Fitting an antibody to the mixed surface of an archaeal thioredoxin family protein

A surface that mixes charged side chains, hydrophobic groups and exposed backbone poses a problem of placement. A binder must cover the greasy parts without crowding them, and it must offer partners to the polar groups it takes out of water. Here the surface belongs to a thioredoxin family protein from Archaea, and the binder is an antibody Fv, made of heavy chain (HC) and light chain (LC) variable domains.

Target sequence: MKDIKIKVVGPQNPCKRCKATKSVVEEAVHQHFTSAQQEHITITHVDVSAPETIEAYGLLDTPAVVINDTIVSEGEIPKTDYIKRKLLEFHE

Starting binder: VH: EVQLQESGTELVKPGASVKISCKASGYTFTSQPVHWVKQRPEQGLEWIGYIDEQSGEAKYNEKFKVKATLTADQSSSTAYMQLNSLTSEDSAVYFCKRRDSKNPSVEYWGQGTTLTVSS VL: DIELTQSPSSLSASLGGKVTITCKASQDIHKIIGWYQHKPGKGPRLLIHYASSLQPGIPSRFRGSGSGRDYSFSISNLEGGDIATYYCLQGFDGSTFGGGTKLEIK

A model of the two together, with the target as the first chain:
């Protein structure tokens, strides 16, 4: 299984919607992948104001979800099933 | 060169429906969604929602959840927005937007579709 | 929801001059704000992101500044090609556009 890097992007002190978004991502990973598969999946909170984030993504509407540098969701809390489907596309 | 080409200007009667298209050309397939934006002169710009053309999943601004239906045809690289039960409040310019597949900080916008709902 | 109050709603200025447009947010948006230019018949163009960072290819006579709730956008050495409507957009919590500023050059 190839490594999957999931970034939940928002302010360094996450807002309510950013925390909810991280929970959605965690639920999608924990409910749909085995413990062995989860060792290849990282979920990190990334500060939207970090210089490398600004350069990589430009004007990014938070909360945002980035999977292996693809911005799959921004400006809204995504549905758990949507995140699961996107993760399966990257799982290969 | 990447282009987003929207369908042409529409003049429709109240109560009708309209379907606006946004076709991408010169664009390598991507998992990044298509966003839709409504522009009225005195109301500014409002985000409507996005659609992921690969999965067919859409996410809506709550204000537009009943008004708009987003669909996509992955094989033709075309996204669609249907607007229902049209009123004069729906008279606006409608844009589609995508991020570049390799450099997501780069945005592409359609030219806009002018919708006029007249009684 | 975060509100953006963009001022003024319209401006008239001279070639070679300078204009300043402001956006005030209803709460701290941590510089997560962009500035768009929109001309009729074309799609909006992002000029500035993260309050002050120019997009590639945008001339430095376009400038952004601000922090917290208070943000400014200016255009120096105005050209006829700058006739457009300008919008701010916050991305700190969801997406909210300002009401827009229509710029005319006499």
């Amino acid at each position: 299984m190839k490594d999957i890097k999931i970034k939940v992007v928002g302010p360094q002190n996450p807002c309510k919607r950013c925390k909810a978004t991280k929970s959605v991502v965690e639920e999608a990973v924990h409910q749909h992948f085995t413990s062995a598969q989860q060792e290849h999946i990282t979920i990190t909170h990334v500060d939207v104001s970090a210089p490398e984030t600004i350069e990589a993504y430009g004007l990014l509407d938070t909360p945002a979800v980035v999977i292996n540098d693809t911005i799959v969701s921004e400006g809204e809390i995504p549905k758990t099933d949507y995140i699961k489907r996107k993760l399966l596309e990257f799982h290969e | 060169e990447v282009q987003l080409q929207e369908s042409g200007t529409e003049l429709v009667k109240p109560g009708a429906s309209v379907k606006i298209s946004c076709k991408a050309s010169g664009y390598t397939f991507t998992s990044q969604p298509v966003h839709w934006v409504k522009q009225r002169p005195e109301q500014g710009l409002e985000w409507i929602g996005y659609i992921d053309e690969q999965s067919g999943e859409a996410k809506y601004n709550e204000k537009f959840k009943v008004k708009a239906t987003l669909t996509a045809d992955q094989s033709s690289s075309t996204a669609y927005m249907q607007l229902n039960s049209l009123t004069s409040e729906d008279s606006a310019v409608y844009f589609c937007k995508r991020r570049d597949s390799k450099n997501p900080s780069v945005e592409y916008w359609g030219q806009g579709t002018t919708l006029t709902v007249s009684s | 929801d975060i509100e953006l109050t963009q001022s003024p709603s319209s401006l008239s200025a001279s070639l070679g001059g300078k204009v300043t447009i402001t956006c005030k947010a209803s709460q701290d948006i941590h510089k997560i704000i962009g500035w768009y230019q929109h001309k009729p018949g074309k799609g909006p163009r992002l000029l500035i992101h993260y309050a002050s960072s120019l997009q590639p290819g945008i001339p430095s006579r376009f400038r952004g500044s601000g922090s917290g709730r208070d943000y400014s956008f200016s255009i120096s050495n105005l050209e006829g090609g700058d006739i457009a409507t300008y919008y701010c957009l916050q991305g700190f919590d969801g997406s909210t556009f300002g009401g827009g500023t229509k710029l005319e050059i006499k």

Numbering runs sequentially along each chain, not by an antibody convention, and residues without HC or LC belong to the target. Nothing here is measured in a laboratory: every structure and every outcome is computed. Each step makes one substitution in the incumbent, the best design so far, and is compared with it.

Step 1 changes HC Pro104 to Val in CDR-H3. Binding-wise, this variant is predicted to be impaired. The proline rests against Tyr57 and Ile71, whereas the valine variant cannot be placed reliably on the target. Both residues are small and nonpolar, so the ring's shape or its restraint of the loop may be what counts.

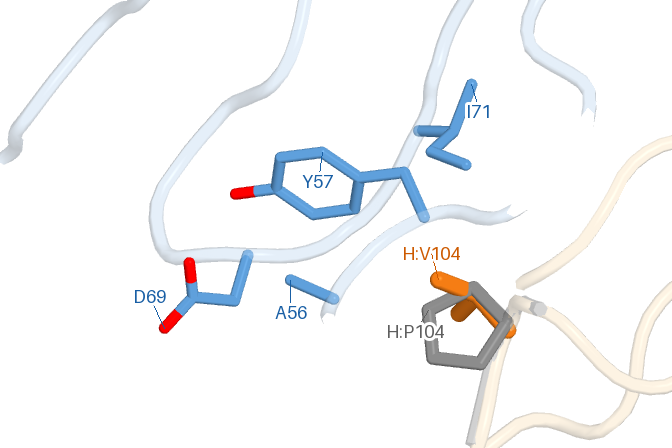
HC Pro104 to Val near Tyr57 and Ile71, with the old side chain gray, the new one orange and target residues blue. Here and below, any dashes link polar atoms that lie close in one sampled model; the text counts only contacts that most of the models share.

Step 2 changes HC Gln32 to His in CDR-H1. The predicted effect is that binding gets weaker. Glutamine lies against Thr70, and with histidine the modelled complex becomes uncertain. A rigid ring may fit less easily than a flexible amide, although that one contact does not settle the matter.

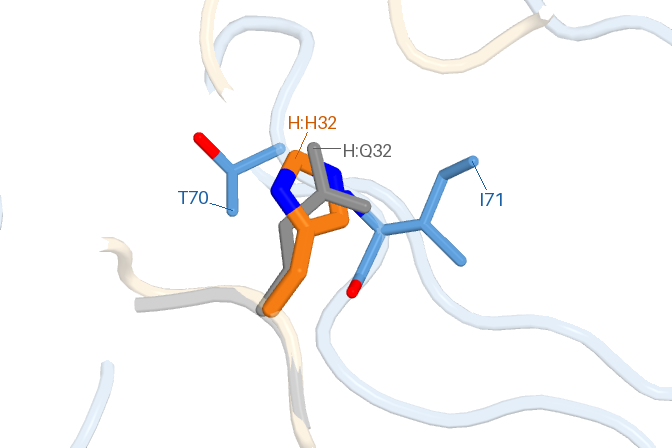
HC Gln32 to His beside Thr70 and Ile71.

Step 3 changes HC Pro104 to Leu. With this substitution, the complex is expected to form much less readily. No dependable arrangement replaces proline's packing on Tyr57 and Ile71. Leucine fares worse than the smaller valine, which suggests that bulk adds to the cost of losing the ring.

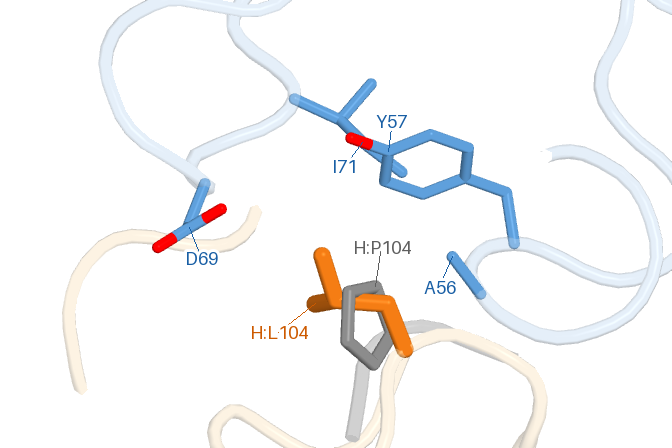
HC Pro104 to Leu near Tyr57 and Ile71.

Step 4 changes HC Gln54 to Asp in CDR-H2. In predicted binding, the variant is impaired. The neutral glutamine touches Glu89, while the aspartate variant has no clear docking position. Repulsion is a plausible cause, since the new carboxylate would approach an acid that already has HC Asp52 nearby.

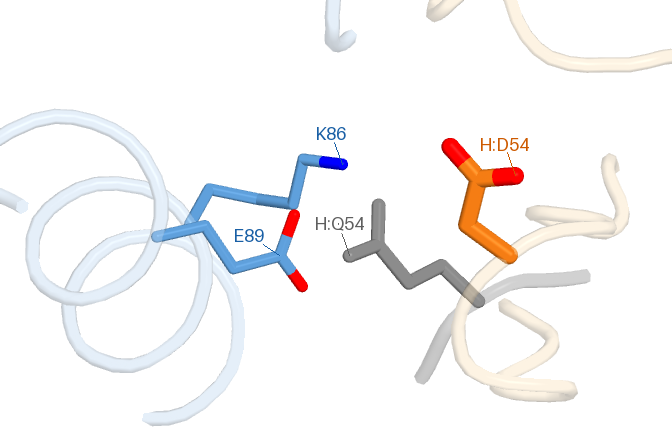
HC Gln54 to Asp near Lys86 and Glu89.

Step 5 changes HC His35 to Asp in CDR-H1. The predicted effect is much weaker binding. Histidine sits against Glu74, which also forms a salt bridge with HC Arg99. The variant's contacts cannot be read with confidence, but a second acid beside Glu74 would probably disturb this pairing.

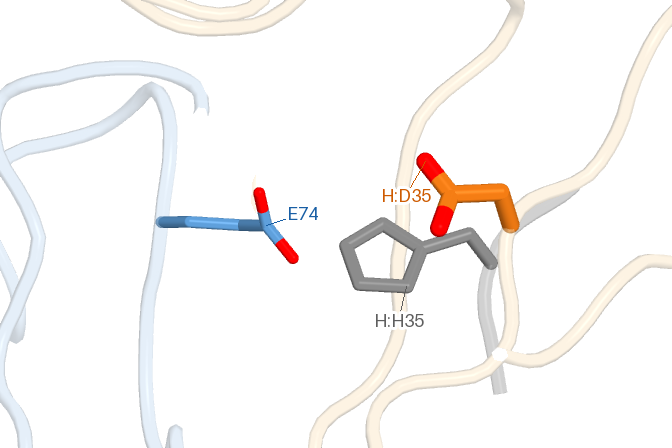
HC His35 to Asp beside Glu74, with the variant laid onto the incumbent's pose.

Step 6 changes LC Gly91 to Arg in CDR-L3. The complex is predicted to form far less readily. Glycine hydrogen-bonds to Thr62 through its backbone, and the arginine variant yields no trustworthy complex. Such a close approach presumably leaves little room for a long side chain. None of the substitutions so far is retained.

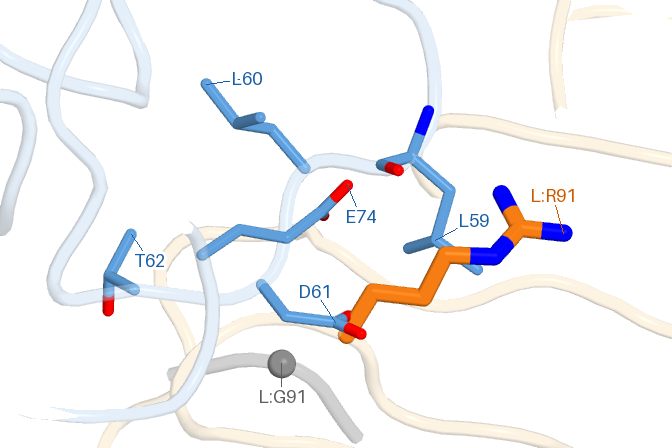
LC Gly91 to Arg near Leu59, Asp61 and Thr62, superimposed on the incumbent's pose.

Step 7 changes HC Pro33 to Leu in CDR-H1. Binding-wise, the modelled variant is improved. Both side chains pack on Val72, but the surroundings shift. HC His35 gains a hydrogen bond to Glu74, HC Asp52 gains one to Tyr82, and LC His30 reaches Pro11. Packing is lost between HC Gln32 and Thr70, HC Tyr50 and Ser73, and HC Asp52 and Lys86. Leucine may fit the hydrophobic valine better and so seat its polar neighbours more favorably. This variant becomes the incumbent.

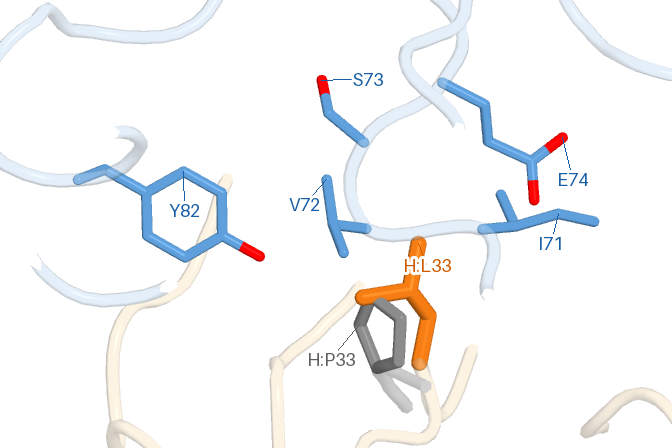
HC Pro33 to Leu near Val72, Ser73, Glu74 and Tyr82.

Step 8 changes HC Leu33 to Lys. The expected effect is that binding gets far weaker. Leucine's contact with Val72 gives way to a poorly defined complex. Burying a charged amine against a valine would cost hydration and return little, so the result is consistent with a nonpolar site. Leucine stays.

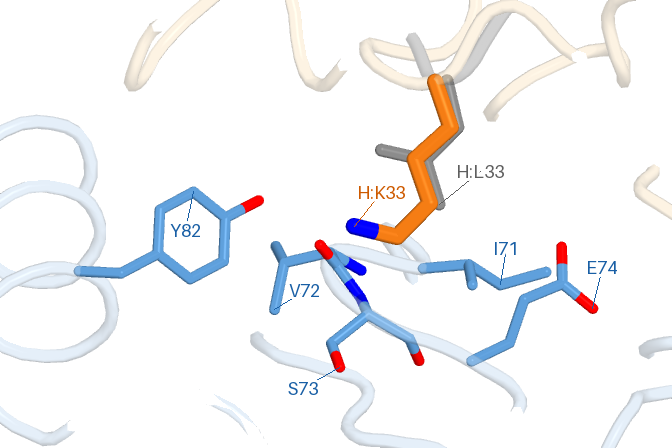
HC Leu33 to Lys near Val72 and Glu74, overlaid on the incumbent's pose.

Step 9 changes LC Gln90 to Tyr in CDR-L3. The complex is expected to form less readily. Neither residue keeps up any contact with the target, yet LC His30 and LC Phe92 both leave Pro11, and LC His49 leaves Gly58, while LC Phe92 picks up Thr62. The larger ring probably acts indirectly, by displacing the loops around it. Glutamine is kept.

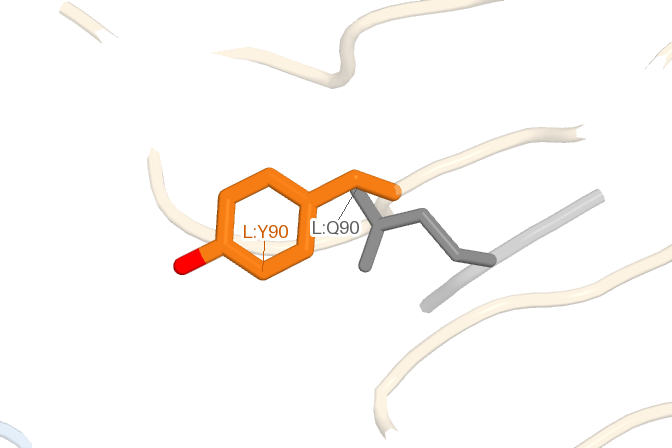
LC Gln90 to Tyr, with no target residue close enough to be drawn.

Step 10 changes LC Asp93 to His in CDR-L3. Predicted binding is improved. Aspartate both touches Arg17 and forms a salt bridge with it, while histidine only touches it. Elsewhere, LC His49 gains a hydrogen bond to the backbone of Ile54, and LC His30 loses Pro11. These contacts do not readily explain the gain. One possibility is that an acid here, in a loop that also faces Asp61, costs more than its salt bridge repays. The histidine is carried forward.

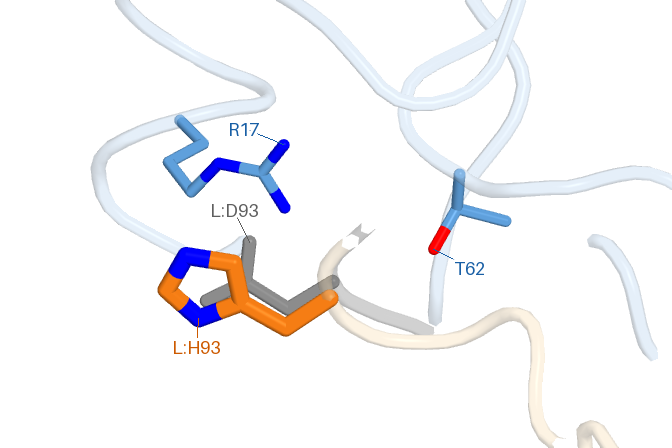
LC Asp93 to His near Arg17 and Thr62.

Step 11 changes HC Leu33 to Tyr. Binding is predicted to get much weaker. Where leucine packs on Val72, tyrosine leaves the binder without a credible placement. Taken with proline and lysine, this suggests a space suited to a medium-sized aliphatic group and too tight for a phenol ring. The incumbent stands.

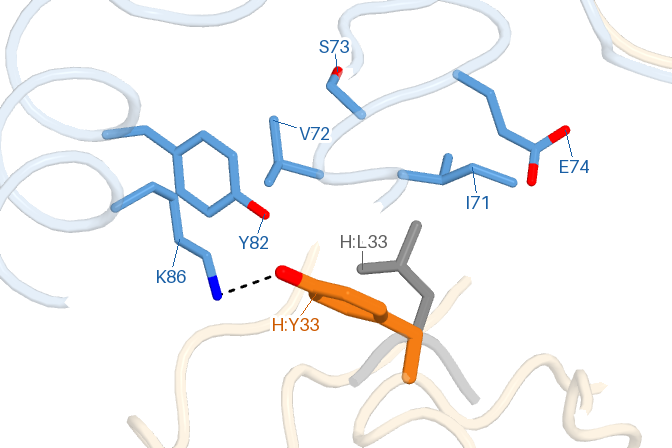
HC Leu33 to Tyr near Val72, Tyr82 and Lys86.

Step 12 changes LC Tyr50 to Met in CDR-L2. The complex is predicted to form about as readily as before. Methionine preserves tyrosine's packing on Ser49 and Ile54 and adds Val48. HC Leu33 also reaches Ser73, and LC His30 returns to Pro11. This patch apparently accepts either kind of hydrophobic cover, and more contacts need not mean a better design. Tyrosine remains.

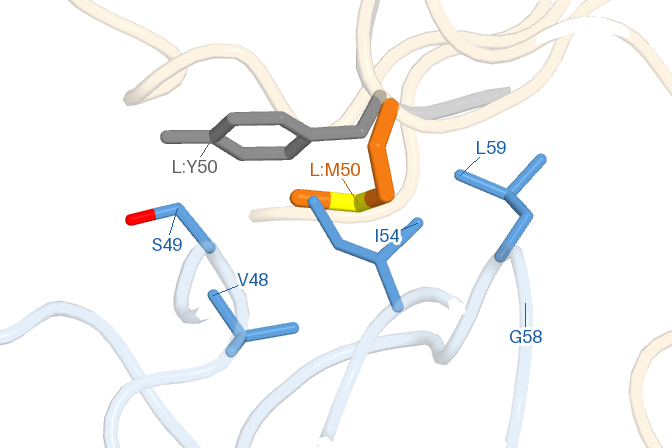
LC Tyr50 to Met near Val48, Ser49 and Ile54.

Step 13 changes LC Ser95 to Arg in CDR-L3. Binding-wise, the computed variant is improved. Serine offers Asp61 a hydrogen bond. Arginine lies along Asp61, forms a salt bridge with it and also hydrogen-bonds to the backbone of Glu74. In addition, HC Lys59 gains a salt bridge with Glu76 and HC Leu33 contacts Ser73, although LC Leu89 loses Leu59. A long, positive side chain with several hydrogen bond donors seems well matched to this acidic region. This variant is the new incumbent.

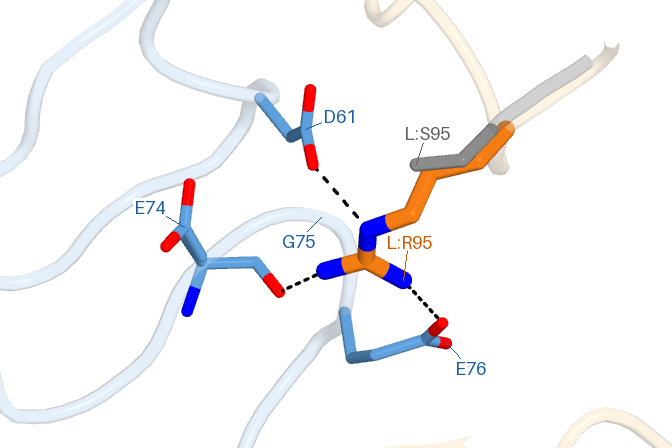
LC Ser95 to Arg near Asp61, Glu74 and Glu76.

Step 14 changes HC Asp52 to Arg in CDR-H2. The predicted effect is far weaker binding. Aspartate packs on Tyr82, hydrogen-bonds to it and forms a salt bridge with Lys86. Arginine instead packs on Val72 and Lys86 and pairs with Glu89, bringing its positive charge close to that of Lys86. HC Ser55 gains a hydrogen bond to Lys86, and LC Tyr50 touches Leu59. These additions apparently cannot make up for the lost interactions and the like charges, and aspartate stays.

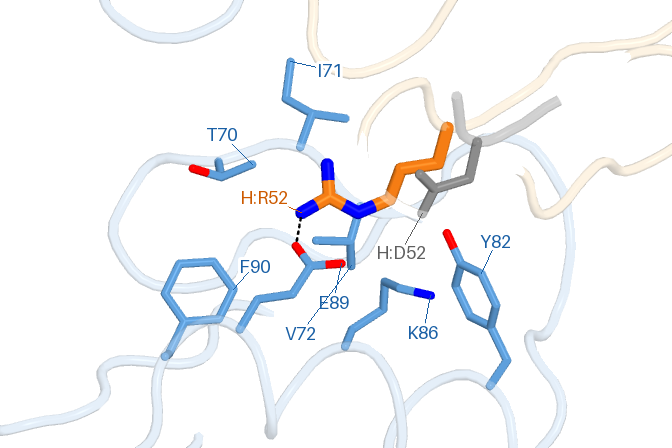
HC Asp52 to Arg near Val72, Tyr82, Lys86 and Glu89.

Step 15 changes HC Asp52 to Asn. The complex is expected to form much less readily. Asparagine keeps the hydrogen bond to Tyr82 but loses the packing on it and the salt bridge with Lys86, while HC Gln32 regains Thr70. Because asparagine is nearly the size of aspartate, the comparison points to the negative charge as the important feature. The incumbent is unchanged.

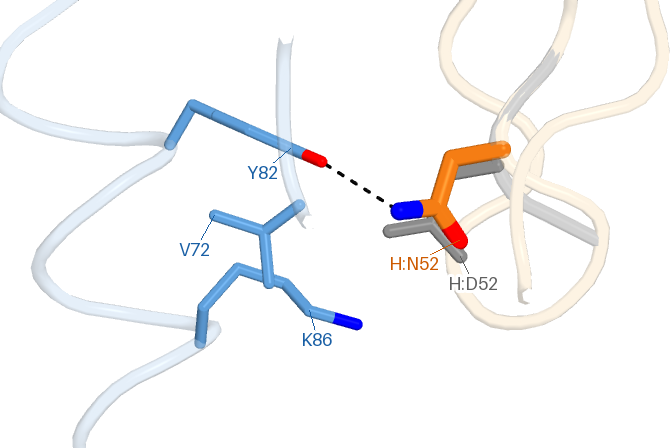
HC Asp52 to Asn near Tyr82 and Lys86.

Step 16 changes LC His93 to Ala. In predicted binding, the variant is essentially unchanged. Histidine rests on Arg17, whereas alanine only grazes Arg17 and Thr62, and HC Lys59 loses its packing and salt bridge with Glu76. Since alanine does about as well, the gain in step 10 probably owes more to removing aspartate than to adding an imidazole ring. Histidine is retained.

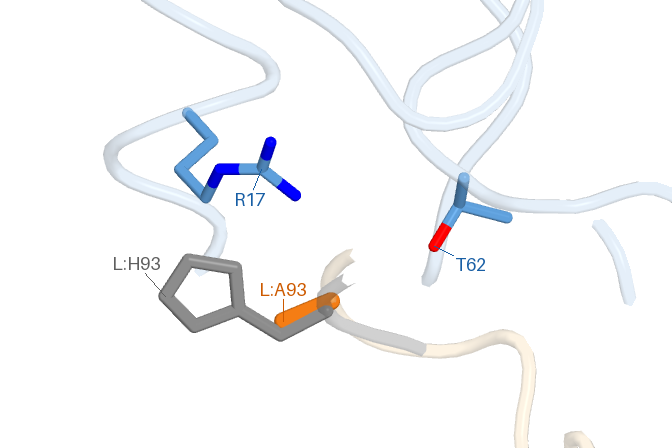
LC His93 to Ala near Arg17 and Thr62.

The best design therefore carries HC Pro33 to Leu, LC Asp93 to His and LC Ser95 to Arg. Its interface is modelled with confidence, and it is predicted to bind far better than the starting design.

Final binder: VH: EVQLQESGTELVKPGASVKISCKASGYTFTSQLVHWVKQRPEQGLEWIGYIDEQSGEAKYNEKFKVKATLTADQSSSTAYMQLNSLTSEDSAVYFCKRRDSKNPSVEYWGQGTTLTVSS VL: DIELTQSPSSLSASLGGKVTITCKASQDIHKIIGWYQHKPGKGPRLLIHYASSLQPGIPSRFRGSGSGRDYSFSISNLEGGDIATYYCLQGFHGRTFGGGTKLEIK

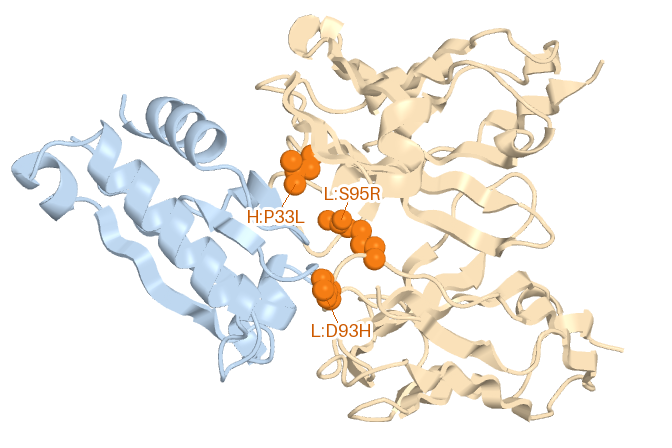
The whole final complex, with the target pale blue, the binder pale orange and the side chains that differ from the start as orange spheres.

For this target, the predictions favor closely fitted nonpolar contacts: leucine at HC 33 against Val72, proline at HC 104 against Tyr57 and Ile71, and either tyrosine or methionine at LC 50 against Ile54. They also favor charges matched to their immediate neighbours, with aspartate at HC 52 for Lys86 and Tyr82, arginine at LC 95 for Asp61, and histidine at HC 35 for Glu74. HC Arg99 pairs with Glu74 as well, although no substitution tests it. Glycine at LC 91 allows backbone bonding to Thr62, and glutamine is preferred over the alternatives tried at HC 32, HC 54 and LC 90.

The predictions disfavor aspartate at HC 35 and HC 54, where it faces target glutamates, and at LC 93, where histidine or alanine serves better despite the nearby Arg17. They likewise disfavor losing the negative charge at HC 52, placing lysine or tyrosine at HC 33, and adding bulk at HC 104, LC 90 or LC 91.